Side-chain replacements in a minibinder against an anti-sigma factor antagonist

The target is an anti-sigma factor antagonist from Nonomuraea.

Target sequence: MIVVTLSAHMTQRRNGLVLVLKGELDFSTTPRLLEAVSDALTGGTANLLIDAGGLTFCDSHGLEGLLEAQKRINRAGGSMELAHVHGRVRRVLDLSGLGRAFTIV

Starting binder sequence: SLLDKEILVEMLFVRVFHAVMKKYKKANGGKASYSPETKEKIYNEIKARMDEEYKNASPFERRAIERYLEKLARHLKTLPQ

Structure prediction before any mutation:
């Protein structure tokens, strides 16, 4: 039995689609993030807000996954924003040097 | 801080993980599909590299490595044979 440690839920808001992340974003769960992004892009979404407020864990592999998500969104003509970047996620961004790669709101 | 030390261990683990997984994927024609024996080799190689880099690890750093090795073991079980 596979235990799901990352939840990625799309919700439609007035400003566009929001992908709400809950749980752990790491080397074992990044594929779930990228599947959710691909589904949104197949559905015609150009812009995506990633709500990171529910992440209880994030490592540098998880951040590389977010960079890949952003790359795919940009290639589709859209843009990606990160929201609720705090605690551990903020610290991993700072220590990895990847903070400037994202639009953080 | 203890959080920073934990993150630095995790960053190294991720780099080691990428290097080892790239090696085995290349040796397997670009496919992430491995026998149980090869999964054990992957685990042991990552563990050995982490043990060498952190041979003087504090108890805190050792616990961080152990948590990541557990994540690795679970991850390898999800990969196809």
């Amino acid at each position: 039995m596979i235990v799901v440690t990352l939840s990625a839920h799309m919700t439609q808001r007035r400003n566009g689609l929001v992908l709400v992340l809950k749980g752990e974003l790491d080397f074992s769960t990044t594929p779930r993030l990228l599947e959710a992004v691909s589904d949104a892009l197949t559905g015609g979404t150009a812009n995506l807000l990633i709500d990171a407020g529910g992440l209880t864990f994030c490592d540098s592999h998880g951040l590389e996954g977010l960079l890949e998500a952003q790359k795919r969104i940009n290639r589709a003509g859209g843009s990606m924003e990160l929201a609720h970047v705090h605690g551990r996620v903020r610290r991993v961004l700072d220590l990895s040097g990847l903070g400037r790669a994202f639009t953080i709101v | 801080s203890l959080l920073d030390k934990e993150i630095l261990v995790e960053m190294l683990f991720v780099r080691v993980f990428h290097a080892v997984m790239k090696k085995y994927k290349k040796a397997n024609g670009g496919k992430a599909s491995y026998s149980p024996e090869t999964k054990e080799k992957i685990y042991n190689e990552i563990k050995a590299r982490m043990d060498e880099e952190y041979k003087n690890a504090s108890p805190f750093e050792r616990r961080a490595i152990e948590r990541y090795l557990e994540k690795l073991a679970r991850h390898l079980k999800t990969l196809p044979q």

Nothing here has been assayed; the structures and all effects on binding are computed predictions.

Mutant 1. We begin with M to L at position 11 and H to N at 18, in binder helix 1, and K to I at 71, in helix 3. M11 rests on target L95 and S96, H18 hydrogen-bonds to target H61, and K71 forms salt bridges with target E24 and D26 while lying against F27 and F57. Predicted binding is greatly diminished. The mutant cannot be placed reliably; losing the lysine's charge is a plausible cause, but the replacements cannot be separated.

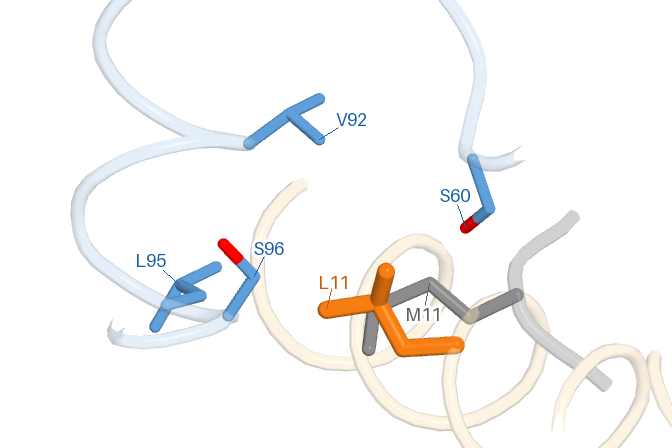
M to L at position 11 near target S60, V92, L95 and S96, with the old side chain gray, the new one orange and target residues blue. The close-ups each come from a single predicted structure, whose polar contacts are dashed; some don't hold up in repeat predictions, and the text doesn't count them.

Mutant 2. The replacements are E to Q at position 10 and K to E at 71. E10, in helix 1, pairs with target R88 and touches F57, while K71 pairs with target E24 and D26. Relative to the parent sequence, computed affinity decreases sharply. No dependable binding mode emerges, probably because one charge is erased and the other now faces its own kind.

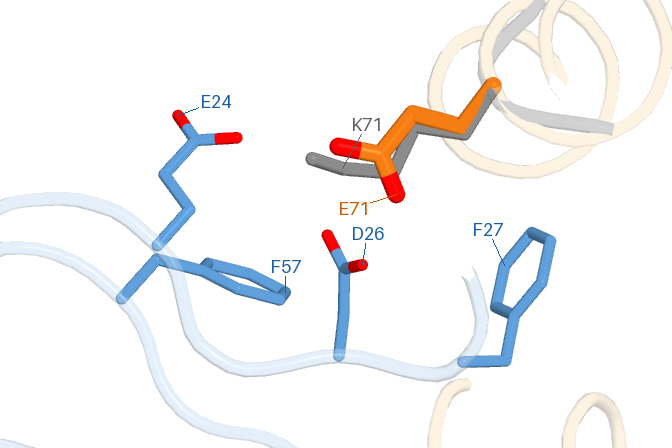
K to E at position 71, overlaid on the parent's pose, with target E24, D26, F27 and F57.

Mutant 3. Next come F to W at position 17 and L to F at 72. F17 lies against target F27, which L72 only grazes. Carrying both, the mutant is predicted to be a weaker binder than the parent sequence. W17 merely brushes target F27 and H61, and F72 has no lasting contact, suggesting that the larger rings fit poorly.

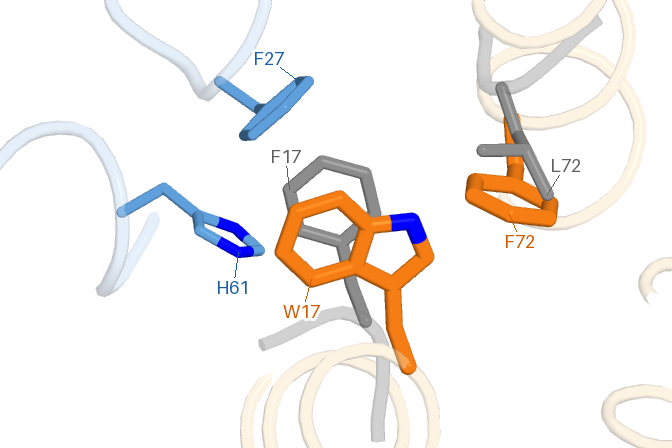
F to W at position 17 and L to F at 72, with target F27 and H61.

Mutant 4. Here we examine F to Y at position 17, against target F27, and A to V at 64, a helix 3 site without steady target contact. Modelled binding is enhanced, and this becomes the parent sequence. Y17 stays on target F27, now joined by binder F13 and L72, while V64 remains off the interface. Better enclosure of that ring may explain the gain, though either replacement could be responsible.

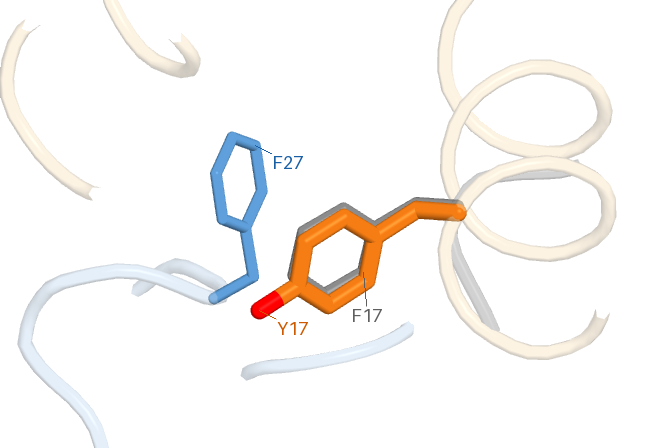
F to Y at position 17, beside target F27.

Mutant 5. This combines I to A at position 7 with H to Q at 18. I7, in helix 1, nestles against target R91, V92 and L95, and H18 hydrogen-bonds to target H61. Predicted affinity decreases from that of the parent sequence. Q18 touches target H61 and hydrogen-bonds to E64, but A7 scarcely reaches target R88 and L95, and binder M11 loses its packing. Alanine seems too small to cover this hydrophobic patch.

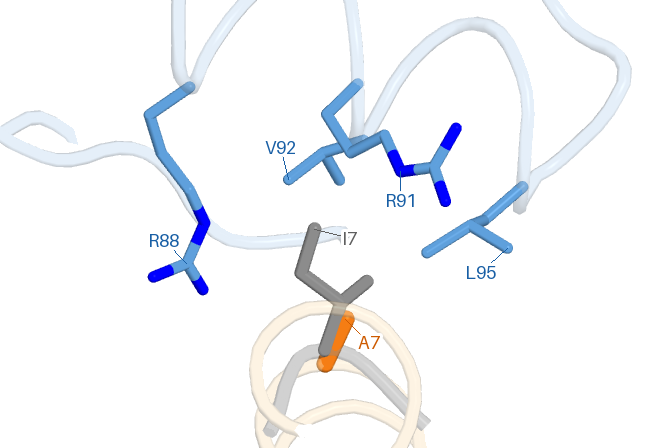
I to A at position 7, with target R88, R91, V92 and L95.

Mutant 6. Helix 3 receives Y to R at position 68 and H to F at 75. Y68 contacts target F27 and F57 and hydrogen-bonds to D59; H75 lies on target F27 and S28. The mutant is expected to bind more strongly than the parent sequence, which it succeeds. R68 forms salt bridges with target D26 and D59 and retains F57, while F75 keeps the histidine's partners. Binder V14 also gains target D59, and K71 a hydrogen bond to target S28. Charge pairing, a less polar ring, or both may help.

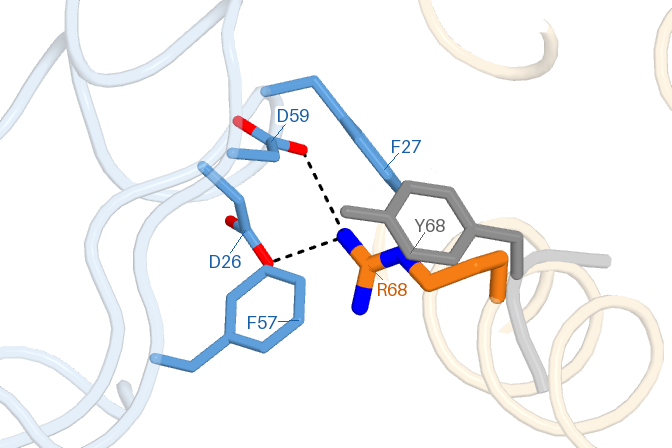
Y to R at position 68, with target D26, F27, F57 and D59.

Mutant 7. Now consider I to Q at position 7 and V to D at 14. I7 covers target R91, V92 and L95, and V14 meets target D59 and H61. Computed binding is severely diminished. The pose is uncertain, but I suspect that a carboxylate beside target D59 and an amide on a hydrophobic patch are both costly.

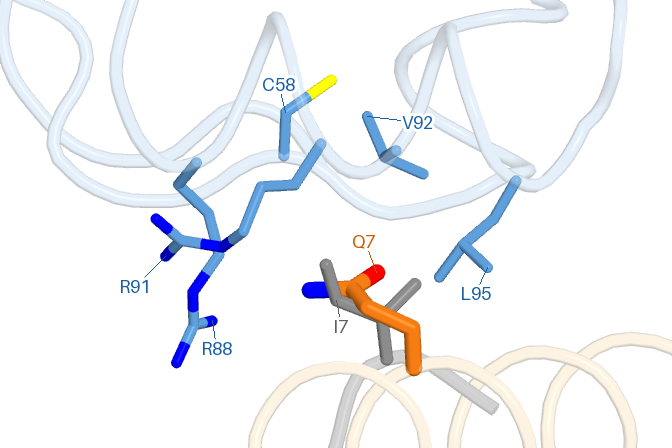
I to Q at position 7, with target R88, R91, V92 and L95.

Mutant 8. The replacements are M to F at position 11, which sits on target L95 and S96, and H to F at 18, which sits on target H61. With the parent sequence as reference, modelled affinity decreases steeply. Both rings keep those partners, F11 adds target S60 and V92, and binder K71 loses its hydrogen bond to target S28. These contacts do not explain so large a drop.

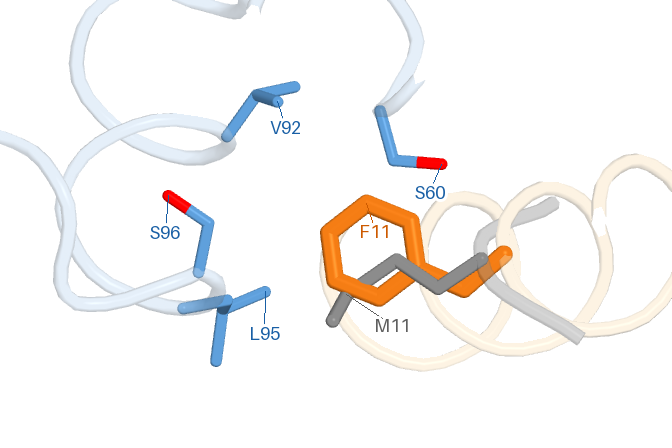
M to F at position 11, with target S60, V92, L95 and S96.

Mutant 9. This has D to N at position 4, F to Y at 13 and R to I at 68. D4 pairs with target R91 and touches L95, F13 meets target F27, and R68 pairs with target D26 and D59. It is predicted to be a much weaker binder than the parent sequence. N4 trades its salt bridge for a hydrogen bond, Y13 keeps its contact, I68 disengages, and binder L72 comes off target F27. Lost charge at 4 and lost contact at 68 could both contribute.

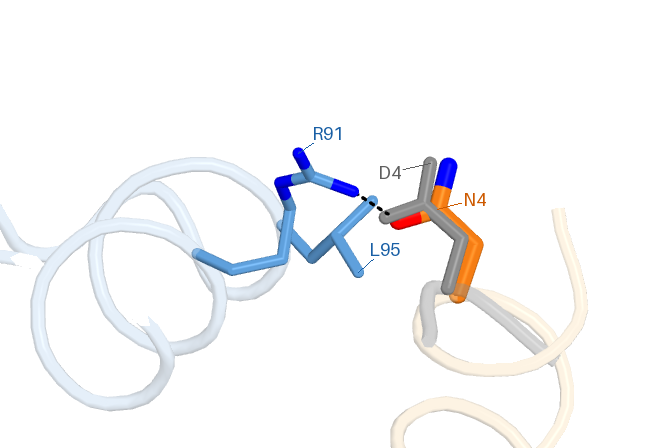
D to N at position 4, with target R91 and L95.

Mutant 10. Here E to K at position 6 and K to W at 71 are examined. E6, in helix 1, pairs with target R88; K71 bridges target E24 and D26, hydrogen-bonds to T5 and S28, and touches F27. Predicted binding is greatly diminished, and no trustworthy pose remains. K6 would presumably repel the target arginine, and tryptophan cannot supply the lysine's salt bridges.

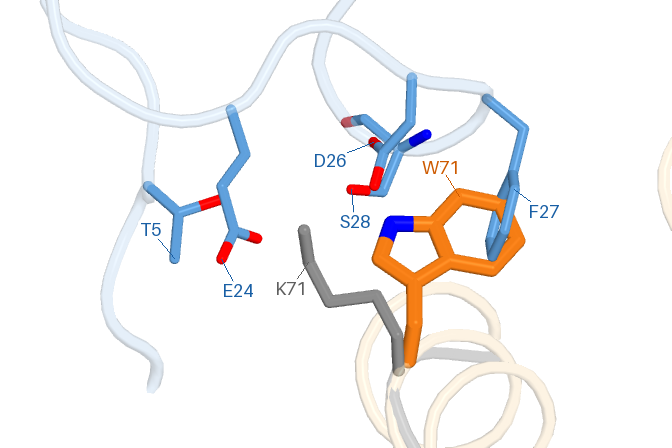
K to W at position 71, overlaid on the parent's pose, with target T5, E24, D26, F27 and S28.

Mutant 11. We turn to L to F at position 12, H to K at 18 and R to M at 68. L12 has no stable target partner, H18 rests on target H61, and R68 engages target D26, D59 and F57. Computed affinity increases, making this the parent sequence. K18 keeps target H61 and adds a salt bridge to E64, M68 settles on target F27, and F12 stays off the interface. The arginine's salt bridges are thus dispensable here, perhaps because the new ion pair and nonpolar packing compensate.

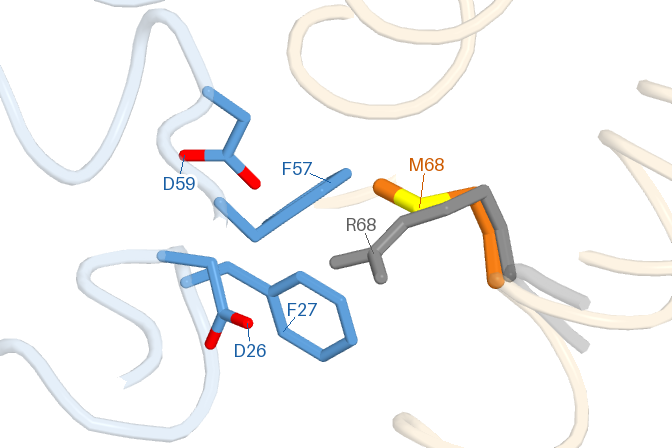
R to M at position 68, with target D26, F27, F57 and D59.

Mutant 12. Starting residues return with Y to F at position 17, K to H at 18 and F to H at 75. Y17 touches target F27 and H61, K18 target H61 and E64, and F75 target F27 and S28. The mutant is expected to bind more weakly than the parent sequence. H75 keeps those partners, but F17 loses target H61, H18 hydrogen-bonds to H61 without pairing with E64, and binder M68 leaves target F27. The missing salt bridge and thinner packing may share the blame.

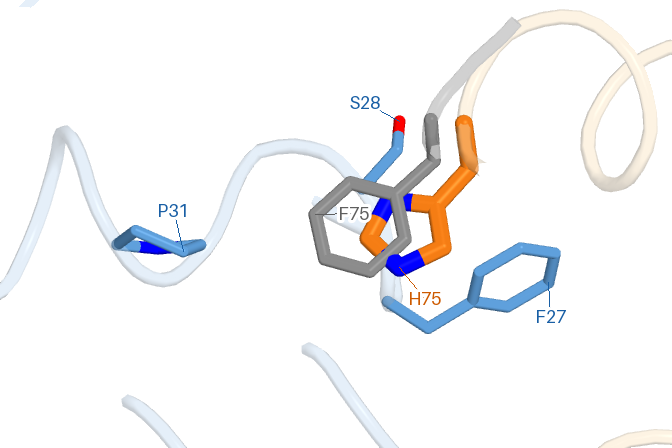
F to H at position 75, with target F27, S28 and P31.

Mutant 13. Consider E to H at position 10, K to I at 71 and F to Y at 75. E10 pairs with target R88, K71 with target E24 and D26, and F75 covers target F27 and S28. Modelled binding is greatly diminished. H10 still touches target F57, I71 touches target F27, and Y75 keeps the old ring's contacts. With so much packing preserved, the lost salt bridges are the likeliest cause.

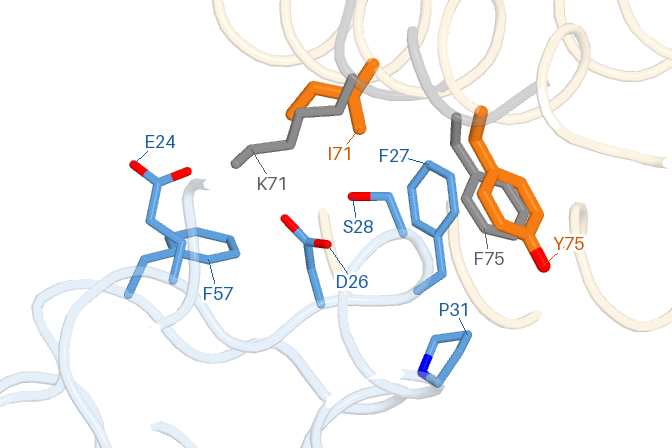
K to I at position 71 and F to Y at 75, with target E24, D26, F27, S28 and F57.

Mutant 14. Helix 1 receives M to L at position 11, on target L95 and S96, and F to V at 13, on target F27. Against the parent sequence, predicted affinity decreases. L11 retains the methionine's partners, whereas V13 makes no persistent contact and neighbouring contacts rearrange. Valine is probably too short to reach target F27 from here, though a cost from leucine is not excluded.

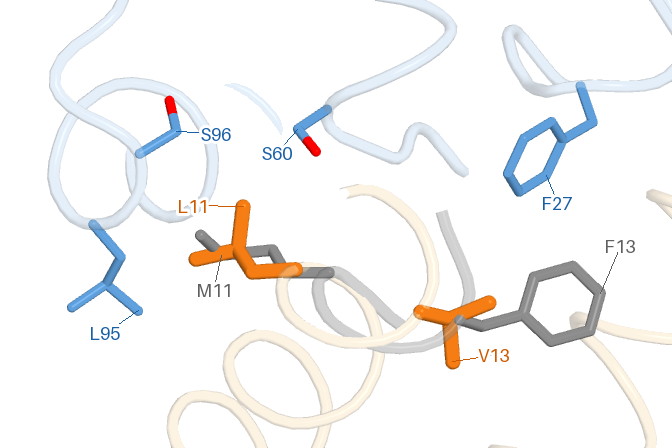
M to L at position 11 and F to V at 13, with target F27, S60, L95 and S96.

Mutant 15. This pairs F to N at position 13 with K to V at 71. Both old residues lean on target F27, and K71 also engages target E24, D26 and F57. The prediction is a far weaker binder than the parent sequence. Its placement is unresolved, but these short, neutral side chains would be expected to give up both packing and charge pairing.

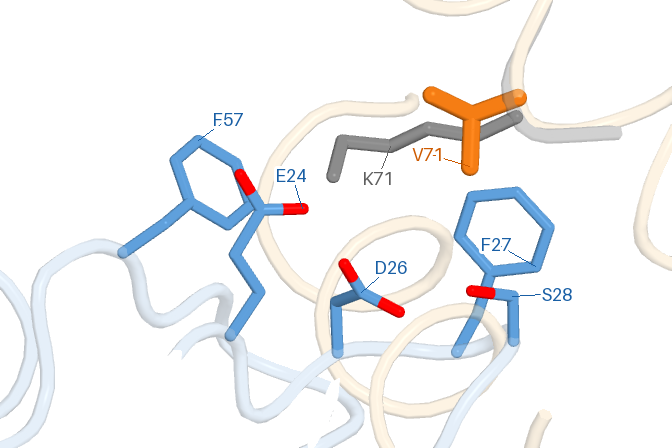
K to V at position 71, overlaid on the parent's pose, with target E24, D26, F27, S28 and F57.

Mutant 16. Here we examine E to Q at position 10, which contacts target R88 and F57, and L to E at 72, which contacts target F27. Computed binding is strongly diminished. Q10 keeps target F57 but has no salt bridge. E72 only skims target F27, and binder F13, M68 and K71 all lose that ring. A carboxylate probably disrupts this nonpolar cluster, compounding the lost ion pair.

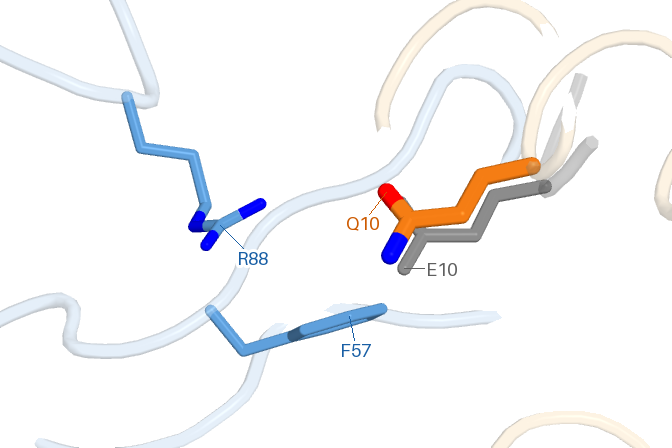
E to Q at position 10, with target F57 and R88.

Mutant 17. Helix 3 takes R to L at position 67, K to R at 71 and L to V at 72. R67 has no regular target partner, K71 engages target E24, D26, F27 and F57, and L72 touches target F27. Modelled affinity decreases relative to the parent sequence. R71 and V72 preserve those contacts and L67 stays clear, yet binder F13 and M68 slip off target F27. Shape therefore seems to matter even when charge is conserved.

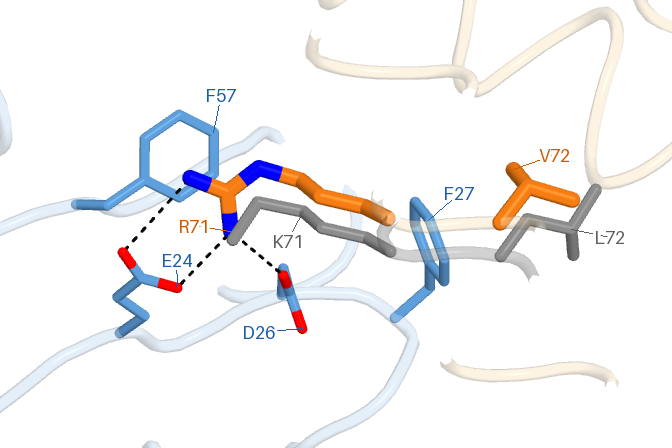
K to R at position 71 and L to V at 72, with target E24, D26, F27 and F57.

Mutant 18. The replacements are E to Y at position 10 and Y to F at 17. E10 meets target R88 and F57, and Y17 target F27 and H61. Carrying them, the binder is predicted to be much weaker than the parent sequence. Y10 keeps only target F57, F17 keeps only target F27, and binder K71 loses target F57. Aromatic packing again seems a poor substitute for the salt bridge to target R88.

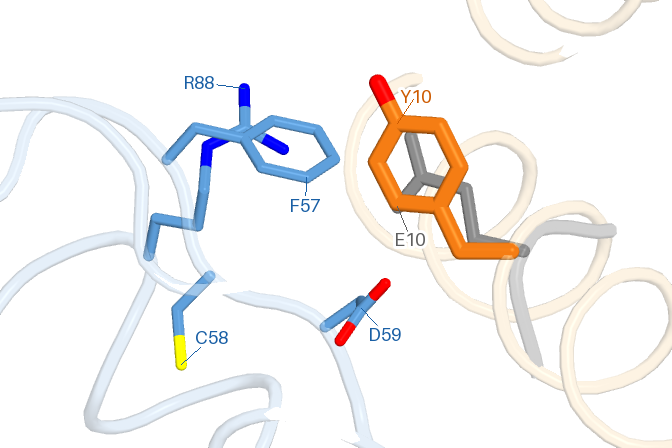
E to Y at position 10, with target F57, C58, D59 and R88.

Mutant 19. Now take E to R at position 6, which pairs with target R88, and I to V at 7, which covers target R91, V92 and L95. Predicted binding is greatly diminished. R6 brings positive charge close to target R88, and V7 no longer reaches target R91. Repulsion is a likely contributor, although it cannot be separated from the reduced packing.

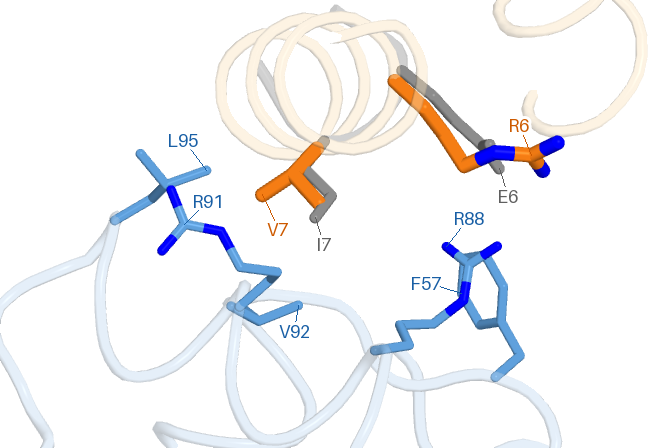
I to V at position 7 and E to R at 6, with target F57, R88, R91, V92 and L95.

The best design overall is mutant 11, which has a confidently modelled interface and is predicted to bind far better than the start. It carries L to F at position 12, F to Y at 17, H to K at 18, A to V at 64, Y to M at 68 (by way of R) and H to F at 75.

Final binder sequence: SLLDKEILVEMFFVRVYKAVMKKYKKANGGKASYSPETKEKIYNEIKARMDEEYKNASPFERRVIERMLEKLARFLKTLPQ

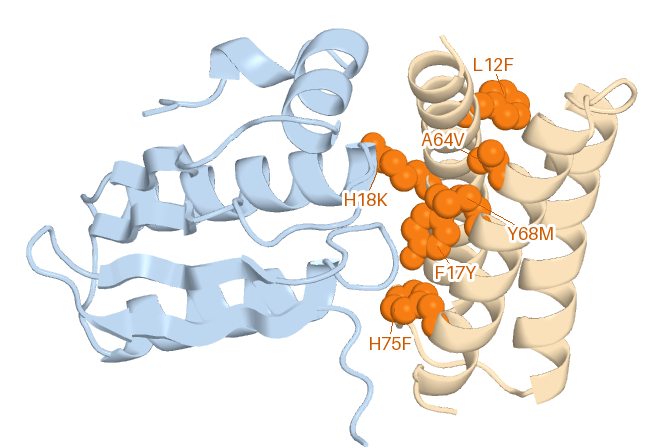
The final complex, with the target pale blue, the binder pale orange and side chains that differ from the start as orange spheres.

The predictions favor a binder that matches the target's charges around two areas of nonpolar packing. Acidic residues at binder positions 4, 6 and 10 answer target R91 and R88, and lysine at 18 reaches target E64. Lysine suits position 71 because its amine pairs with target E24 and D26 while its aliphatic stem lies on F27 and F57. Every mutant that loses the original charge at 10 or 71 is predicted to bind far worse, though always with other replacements present.

For packing, the models favor surrounding the target's loop residue F27 with aromatic rings at binder positions 13, 17 and 75, methionine at 68 and leucine at 72. The helical target surface around V92 and L95 is best served by binder I7 and M11, with L3 alongside on target R91, while a small nonpolar residue at 14 fits against target D59 and H61. Binder F12 and V64 make no steady target contact, and their value is unknown.

The predictions argue against like charges beside target R88, E24, D26 or D59, and against shorter or strongly polar side chains at binder positions 7, 13 and 72. Extra bulk is no safe remedy, since mutants with phenylalanine at 11 or 72, or tryptophan at 17, are also predicted to bind less well.